# Side-chain swaps in a minibinder for an ABC transporter

A phenylalanine on a target loop, its ring wedged among side chains from two binder helices, was the landmark of this site. The target was the ATP-binding protein of a Lactobacillales ABC transporter, and its partner was an 83-residue minibinder.

Target sequence: MNKEPLVQVTHADKVFQSRNWRGQTTQVHAVNDISLTIYKGETLGLVGESGSGKTTLGRGILQLEPFTSGQVLFNGIDLQHATASQKHTLSQEMQIIFQDPYSALNPQMTALELVMEPLFRESKASAKEKALALLTTVGISGADVHKYPKAFSGGQRQRIGIARAVVGQPKFILCDEPTSALDVSIQAQIMALLVRLQKEYALSYLFISHDLSVIRHISDRIAVMYQGQLVELAPTNDLFEHPQHAYTKKLLAAAPIADPKLARQQLQQPIHQEPIQLTTDFQWQEVRPNHFVRSDHHVS

Starting binder: MRRRRLNFELGPEEAQDILNYFRFFSDSPEQDRVVDLVEREGPTRENLNEVLDVFPDEQVANMFFTVFLHVDDEELVEEFLRQ

Predicted structure:
Amino acid sequence: MNKEPLVQVTHADKVFQSRNWRGQTTQVHAVNDISLTIYKGETLGLVGESGSGKTTLGRGILQLEPFTSGQVLFNGIDLQHATASQKHTLSQEMQIIFQDPYSALNPQMTALELVMEPLFRESKASAKEKALALLTTVGISGADVHKYPKAFSGGQRQRIGIARAVVGQPKFILCDEPTSALDVSIQAQIMALLVRLQKEYALSYLFISHDLSVIRHISDRIAVMYQGQLVELAPTNDLFEHPQHAYTKKLLAAAPIADPKLARQQLQQPIHQEPIQLTTDFQWQEVRPNHFVRSDHHVS
Amino acid sequence: MRRRRLNFELGPEEAQDILNYFRFFSDSPEQDRVVDLVEREGPTRENLNEVLDVFPDEQVANMFFTVFLHVDDEELVEEFLRQ
């Protein structure tokens, strides 16, 4: 498969001002000098602990919460300096699948209306035909297309949200914890749906999840974030079988592993709990093909 | 609850998209009449705000999200993303 870039992030920074309960102003460096590329047709998994900056990075790419500094190219177009005409085109090519679709779905619209809404530039007849076909693909058909969100289960609402995100045929979708509110059997069904749609529509995903088993199944490569920075980036199998960064090893050691072979390998690894310290003096090194790790230099 | 208003510059493609959105969802004689008038005049920021006035505020918010995925209006985006 060729490796044609779709999203190119260069030296992205996002800084927020935050006030504590005593009124003191502090700065939170939520995204700290991140560079990465997402390729066409690829799923890039993004992992890290809560507060590591994953959602902020995703929102920055979509321009929902623009970066403080740095550059984002989407299909070769610089998003932060795009013309009004370019922005209009880009709004149709990027989409998001939310963690909780109930809060994101207009409760006054039926499933059919929700999936038709992104197609408002088309005739109603064309939009209805496309929306019905996609609703059938995600498992919503018959009389159910006329029901409102409150009449559906959490898994059905997520399928409607996925259909809504895909129906306009974007090139890129941010999947922000799309299975976290679902039980295990429904999670597997949603993941299979996302993989099927990716192949059918040639979609590229940035997939954010705290669940390493979910990330392992859907991702082509995995980026590991710690304290707003990338610490490791590797093909999925290499990340799980040959983790290099101490933080990555910590994440993998703490995760429940259903695969008996990988669980056996985890039990044989030494448990090491040394503090993880990032510095301003570091190297980003390719230690295996397409496997990069951050190596921090500590000055005494 | 404060009504949402268009208070930023619109390109001609964006103005037409907003009009097309509300044409697509128009379902009353009042909505039809206002949309028809704006269509004849050519959509502008000023007359599109008249369209916004005859639709539910929640639908106006959905229009913003649907038409302007990367609109730099943090209040609107945050309302949808934060519940």
């Amino acid at each position: 498969m060729n490796k044609e870039p779709l999203v190119q992030v260069t030296h992205a920074d996002k800084v927020f001002q935050s006030r504590n309960w005593r009124g003191q102003t502090t700065q939170v460096h939520a995204v700290n000098d991140i560079s990465l590329t997402i390729y066409k047709g690829e799923t890039l998994g993004l992992v890290g602990e809560s507060g590591s900056g994953k959602t902020t990075l995703g929102r920055g790419i979509l321009q929902l919460e623009p970066f403080t500094s740095g550059q984002v190219l989407f299909n070769g177009i610089d998003l932060q300096h795009a013309t009004a005409s370019q922005k209009h085109t880009l709004s149709q090519e990027m989409q998001i699948i939310f963690q909780d679709p109930y809060s994101a779905l207009n409760p006054q619209m039926t499933a059919l209306e929700l999936v038709m809404e992104p197609l408002f530039r088309e005739s109603k007849a064309s939009a209805k035909e496309k929306a019905l076909a996609l609703l059938t693909t995600v498992g919503i058909s018959g009389a159910d297309v006329h029901k409102y969100p409150k009449a559906f289960s959490g898994g059905q609402r997520q399928r409607i949200g996925i259909a809504r995100a895909v129906v306009g045929q974007p090139k890129f979708i941010l999947c922000d914890e799309p299975t976290s509110a679902l039980d295990v059997s429904i999670q597997a069904q949603i993941m299979a749906l996302l993989v099927r749609l990716q192949k059918e529509y040639a979609l590229s995903y940035l997939f954010i999840s705290h669940d390493l088993s979910v990330i392992r199944h859907i991702s082509d490569r995995i980026a590991v974030m710690y304290q707003g920075q990338l610490v490791e980036l590797a093909p999925t199998n290499d990340l799980f079988e040959h983790p290099q960064h101490a933080y990555t090893k910590k994440l993998l050691a703490a995760a429940p592993i259903a695969d008996p072979k990988l669980a056996r390998q985890q039990l044989q690894q030494p448990i090491h709990q040394e503090p993880i310290q990032l510095t301003t003096d570091f190297q980003w090194q390719e230690v295996r093909p397409n496997h990069f790790v951050r190596s921090d230099h500590h000055v005494s | 609850m404060r009504r949402r208003r268009l208070n930023f510059e619109l390109g001609p493609e964006e103005a037409q998209d907003i009009l097309n959105y509300f044409r697509f969802f128009s379902d009353s004689p009042e909505q039809d009449r206002v949309v028809d008038l704006v269509e004849r005049e050519g959509p502008t920021r000023e007359n599109l705000n008249e369209v916004l006035d005859v639709f539910p505020d929640e639908q106006v918010a959905n229009m913003f999200f649907t038409v302007f995925l990367h609109v730099d209006d943090e209040e609107l985006v945050e309302e949808f993303l934060r519940q």

Every structure and every effect on binding described here came from computation, not measurement.

That phenylalanine, target F120, lay against the binder's first and fourth helices, while nearby target E117 accepted hydrogen bonds from binder Y21 and T66. Each variant was compared with the parent sequence, meaning the best design up to that point.

## N to S at position 62, V to L at 71, D to G at 73

Binder N62, in helix 4, only grazed target N106 and E117. V71 in the same helix and D73 in the following loop had no lasting contacts.

This variant greatly outperformed the start in silico and became the parent sequence. Binder S62 hydrogen-bonded to target E117, while L71 and G73 found no steady partners. A small hydroxyl plausibly suited that carboxylate, although the three swaps shared the credit.

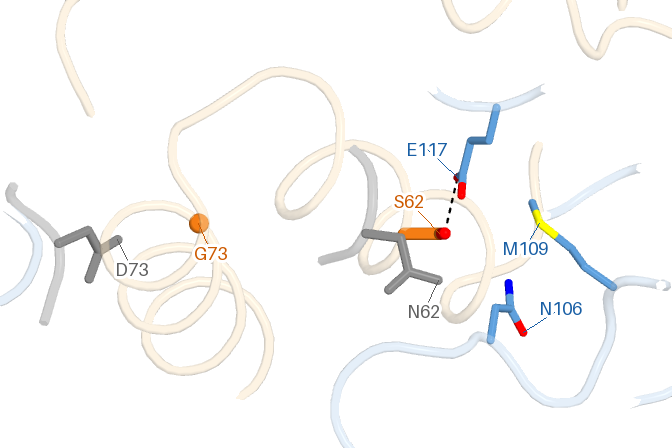
N to S at position 62 and D to G at 73, with old side chains in gray, new in orange, and target N106, M109 and E117 in blue. Only one of the repeated predictions is pictured each time, with dashes for its possible hydrogen bonds; the discussion ignores those that don't recur across predictions.

## F to H at position 25, T to E at 66

In helix 1, binder F25 rested against target M109 and E117. In helix 4, T66 hydrogen-bonded to target E117 and R164 and touched F120.

The pair was predicted to diminish binding sharply and was dropped. Binder E66 formed a salt bridge with target R164 but brought negative charge beside E117, which lost its bond to binder S62. Repulsion probably outweighed the new attraction.

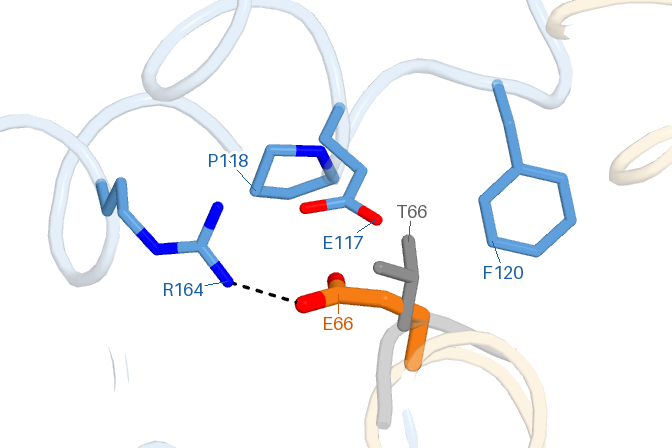
T to E at position 66, with target E117, P118, F120 and R164.

## E to Q at position 13, L to S at 69, L to W at 71

Binder E13, in helix 1, hydrogen-bonded to target S85 and leaned on H88. Binder L69 brushed target L64, and position 71 had no steady partner.

Predicted binding hardly moved, so the parent sequence stayed. Binder W71 reached target Q63, K87, L90 and S91, but hydrogen bonds to target S85, E117 and R164 disappeared. Gains and losses may have cancelled.

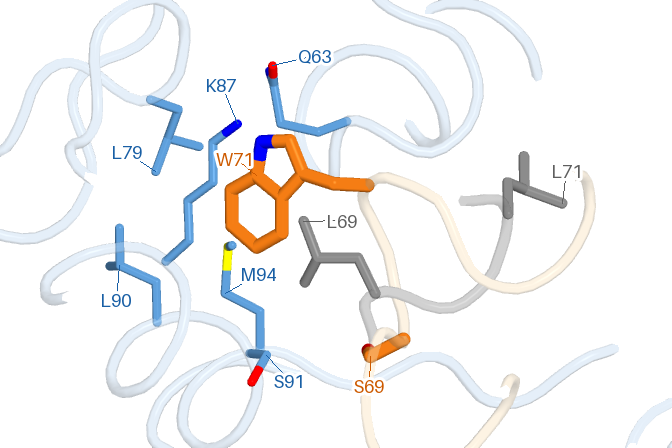
L to W at position 71 and L to S at 69 near target Q63, K87, L90 and S91, with the old binder overlaid on the new pose.

## F to V at position 24, S to R at 62, D to N at 72

The ring of binder F24, in helix 1, nestled among target M116, F120, K124 and A127. Binder S62 bonded to target E117, and D72 skimmed target Q63.

In silico, this variant underperformed by a wide margin and was discarded. Binder V24 retained only target F120, while R62 traded target E117 for the backbone of A104 and L105. Reduced hydrophobic packing and the lost serine bond were both plausible causes.

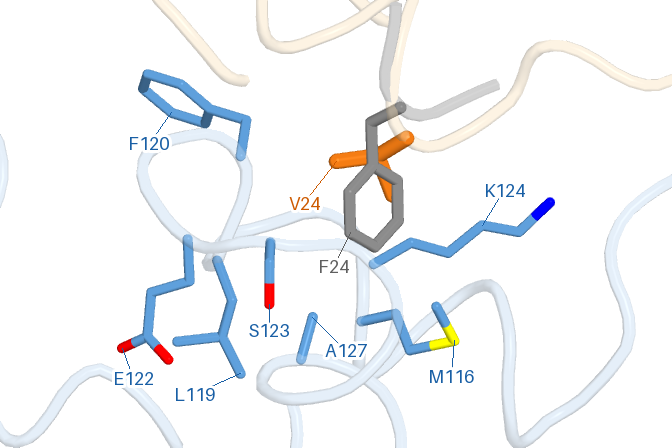
F to V at position 24, with target M116, F120, K124 and A127.

## F to W at position 25, E to G at 58

Binder F25 lay on target M109 and E117, while E58, in helix 4, made glancing contact with target N106.

The variant performed on a par with the parent sequence in silico and was not kept. Binder W25 preserved both contacts and added target E113. There seemed to be room for a larger ring, but little reward.

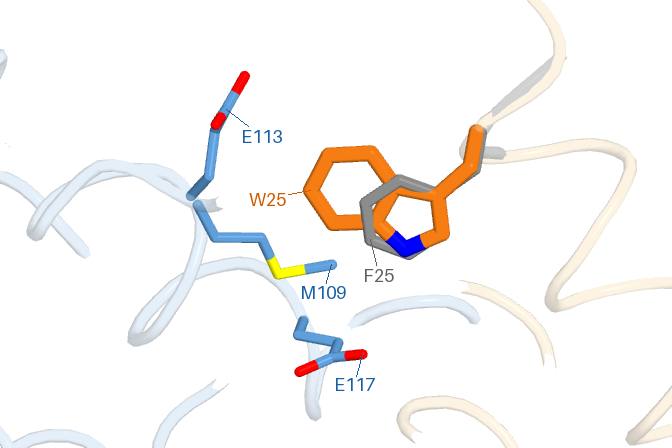
F to W at position 25, with target M109, E113 and E117.

## H to L at position 70

Binder H70, in helix 4, made a hydrogen bond to target Q95.

This single swap was predicted to boost binding and was carried forward. Binder L70 settled against target L62, L64 and Q95. Elsewhere, binder F65 gained packing against target F98 and A104, and binder E74 formed a backbone-to-backbone hydrogen bond with target L64. The two target leucines apparently favored a nonpolar neighbor enough to repay the histidine's lost bond.

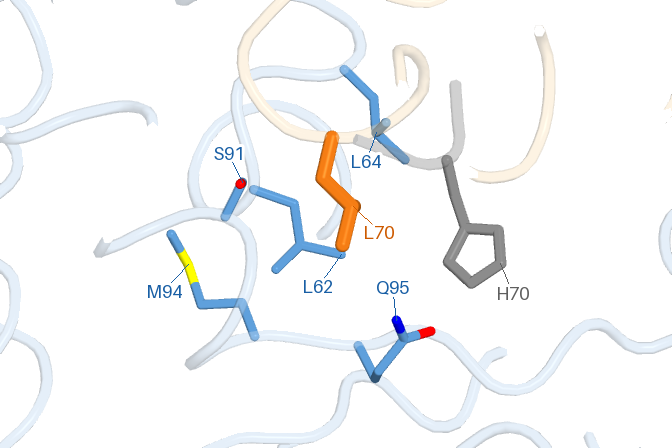
H to L at position 70 near target L62, L64 and Q95, with the old binder overlaid on the new pose.

## P to Y at position 56, F to R at 65

Binder P56 sat in a loop with no regular target contact, whereas F65, in helix 4, touched target F98 and A104.

The combination outperformed the parent sequence in silico and replaced it. Binder Y56 merely brushed target Q108, R65 held no steady contact, and E13 gained a hydrogen bond to target S85. Contacts at the swapped positions did not explain the improvement.

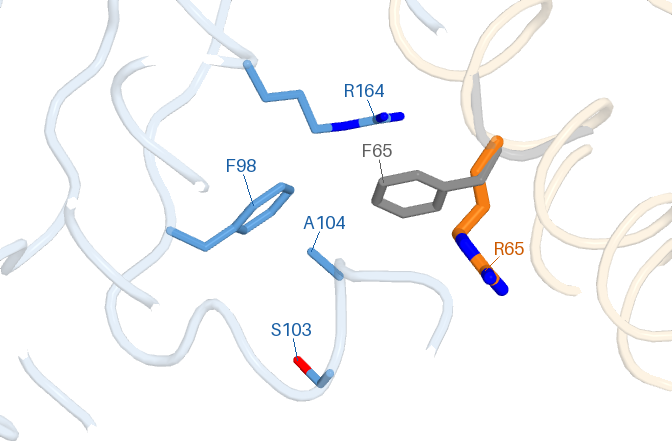
F to R at position 65, with target F98, S103, A104 and R164.

## D to F at position 17, S to Y at 62, E to Y at 74

Binder D17, in helix 1, hydrogen-bonded to target H88 and formed a salt bridge with R121. Binder S62 bonded to target E117, and E74, in helix 5, paired with target R59.

These swaps were predicted to diminish binding severely, and none was retained. The binder could no longer be placed reliably on the target. Three bulky rings may have disrupted the polar pairings, but no single swap could be blamed.

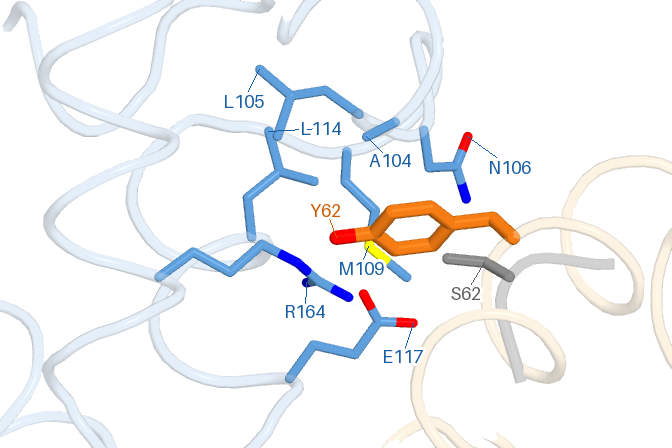
S to Y at position 62 near target N106, E117 and R164, with the variant overlaid on the earlier design's pose.

## G to T at position 11, Y to P at 56, L to V at 71

Among the binder's loop residues, G11 had no stable partner and Y56 grazed target Q108. Binder L71 by now rested on target K87, H88 and S91.

The variant underperformed in silico and was set aside. Binder V71 only skimmed target L64, T11 and P56 made no steady contacts, and E13 lost target S85. Looser packing or the missing tyrosine could have contributed.

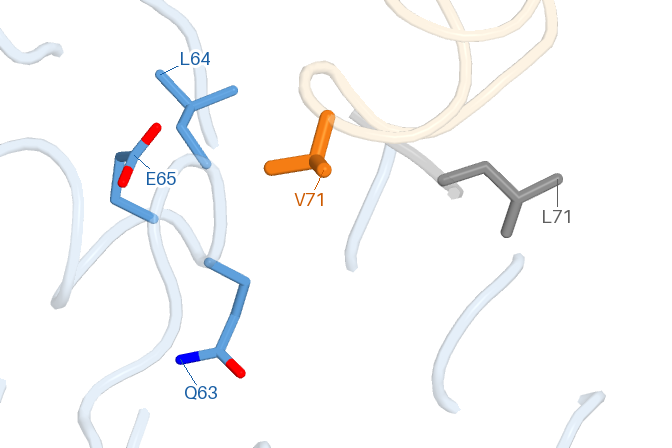
L to V at position 71 near target Q63, L64 and E65, with the old binder overlaid on the new pose.

## F to W at position 24, G to N at 73

Binder F24 occupied the patch formed by target M116, F120, K124 and A127, while G73 lightly touched target Q63 and L64.

Binding was predicted to diminish greatly, leaving the parent sequence in place. Binder W24 kept those neighbors and even added hydrogen bonds, but E74 lost its backbone bond to target L64. The loop may have needed glycine's flexibility, or the larger ring may have fitted poorly.

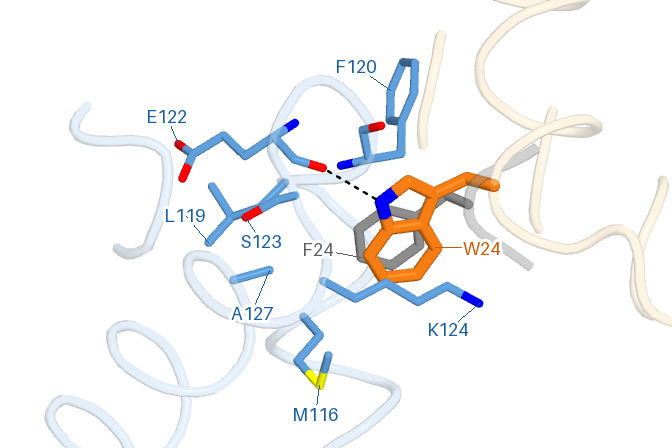
F to W at position 24, with target M116, F120, E122, K124 and A127.

## D to M at position 17, V to Y at 67, L to N at 70

Binder D17 engaged target H88, F120 and R121. In helix 4, V67 touched target F120, and L70 met target L62, L64 and Q95.

This variant heavily underperformed in silico and was dropped. The binder adopted another pose, with M17 at target R59 and L64, Y67 at target L64 and F98, and N70 at target N106. Altering three anchors together probably undermined the original fit.

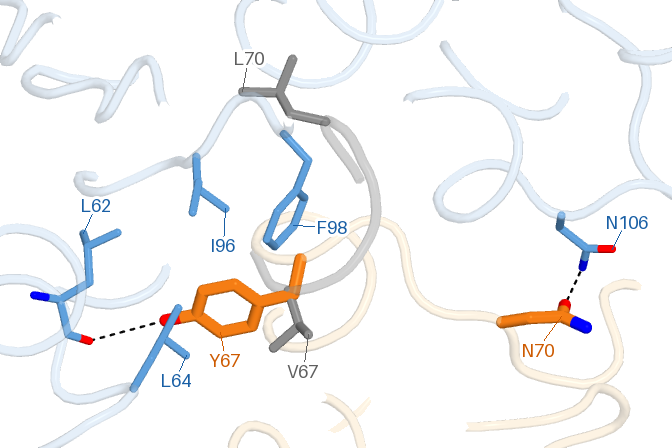
L to N at position 70 and V to Y at 67 near target L64, F98 and N106, with the old binder overlaid on the new pose.

## N to A at position 20, Y to P at 56, Q to Y at 59

Binder N20, in helix 1, leaned on target F120. Binder Y56 brushed target Q108, and Q59, in helix 4, grazed target N106 and M109.

Predicted binding was essentially unchanged, and the parent sequence stood. Binder A20 still reached target F120, and Y59 lay against target M109, perhaps offsetting the lost bond between binder T66 and target R164.

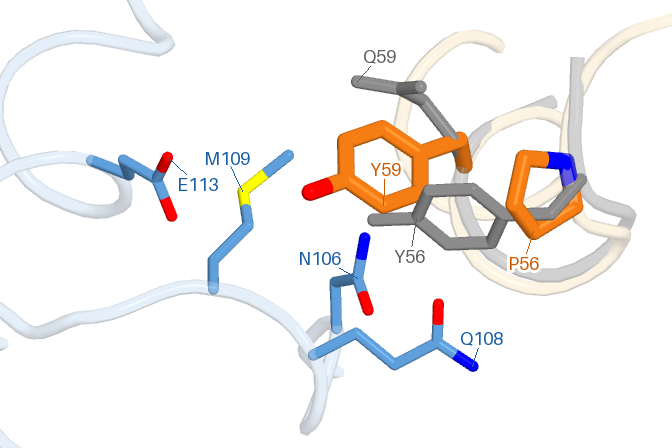
Q to Y at position 59 and Y to P at 56, with target N106, Q108 and M109.

## G to T at position 11, L to V at 71

Binder G11 lacked a steady partner, while L71 lay along target K87, H88 and S91.

The pair roughly matched the parent sequence in silico and was not adopted. Binder T11 brushed target A84, V71 kept faint contact with target K87 and S91, and L70 gained target S91. The earlier variant with these swaps differed only by Y to P at position 56, suggesting that tyrosine helped in this setting, although proline had been tolerated alongside binder A20 and Y59.

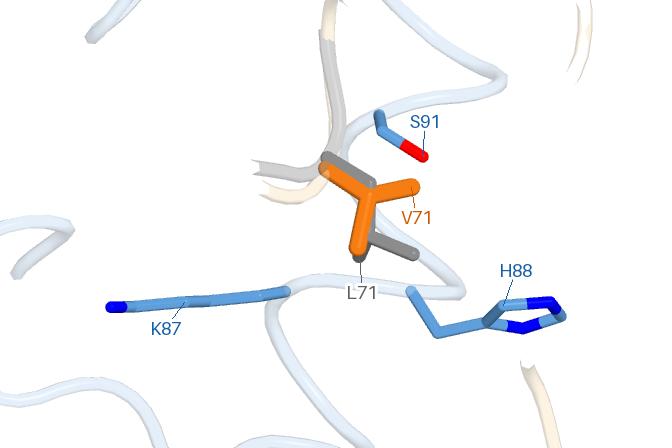
L to V at position 71, with target K87, H88 and S91.

## F to H at position 25, L to N at 71, E to F at 74

Binder F25 touched target M109 and E117, and L71 met target K87, H88 and S91. Binder E74 paired with target R59 but also sat near the like-charged E65.

No clear change in binding was predicted, so the swaps were left behind. Binder H25 and N71 made only light contacts, while F74 covered target R59, L64 and F98 and preserved the backbone bond. New packing and relief from repulsion may have balanced the losses. Tolerance of H25 here also pointed toward binder E66 as the likelier culprit when those two were combined.

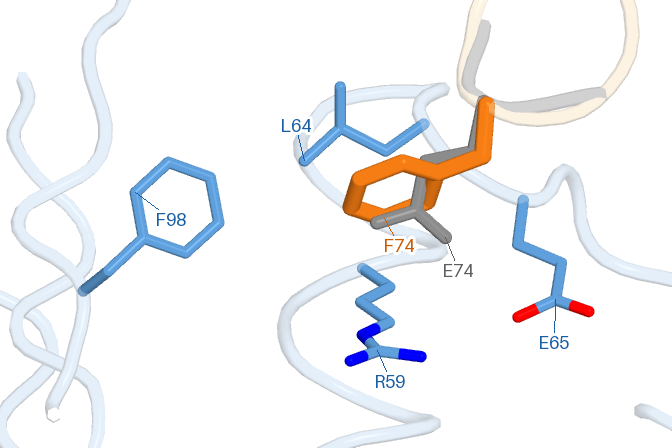
E to F at position 74, with target R59, L64, E65 and F98.

## The resulting design and the target's preferences

The best design overall emerged from the swaps at positions 56 and 65. It carried Y56, S62, R65, L70, L71 and G73, and far outperformed the start in silico.

Final binder: MRRRRLNFELGPEEAQDILNYFRFFSDSPEQDRVVDLVEREGPTRENLNEVLDVFYDEQVASMFRTVFLLLDGEELVEEFLRQ

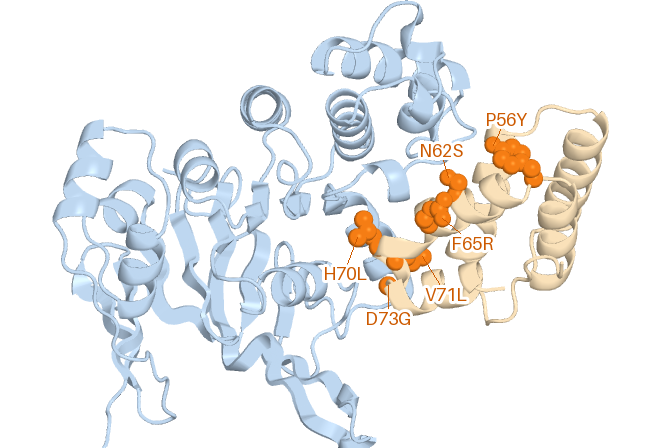
The final complex, with the target in pale blue, the binder in pale orange, and side chains that differ from the start as orange spheres.

The predictions favored nonpolar packing around target F120, supplied by binder Y21, F24 and V67. They also favored hydroxyl donors for target E117, from binder Y21, S62 and T66, and an acidic residue at binder position 17 facing target H88 and R121. Leucine at binder position 70, against target L62 and L64, had the most direct support, since that swap was tested alone. Binder positions 20, 25, 71 and 74 appeared more forgiving.

The predictions argued against an acid at binder position 66, bulky residues at 62, resizing F24, and replacing D17 or G73, although each of those warnings came from variants with several swaps.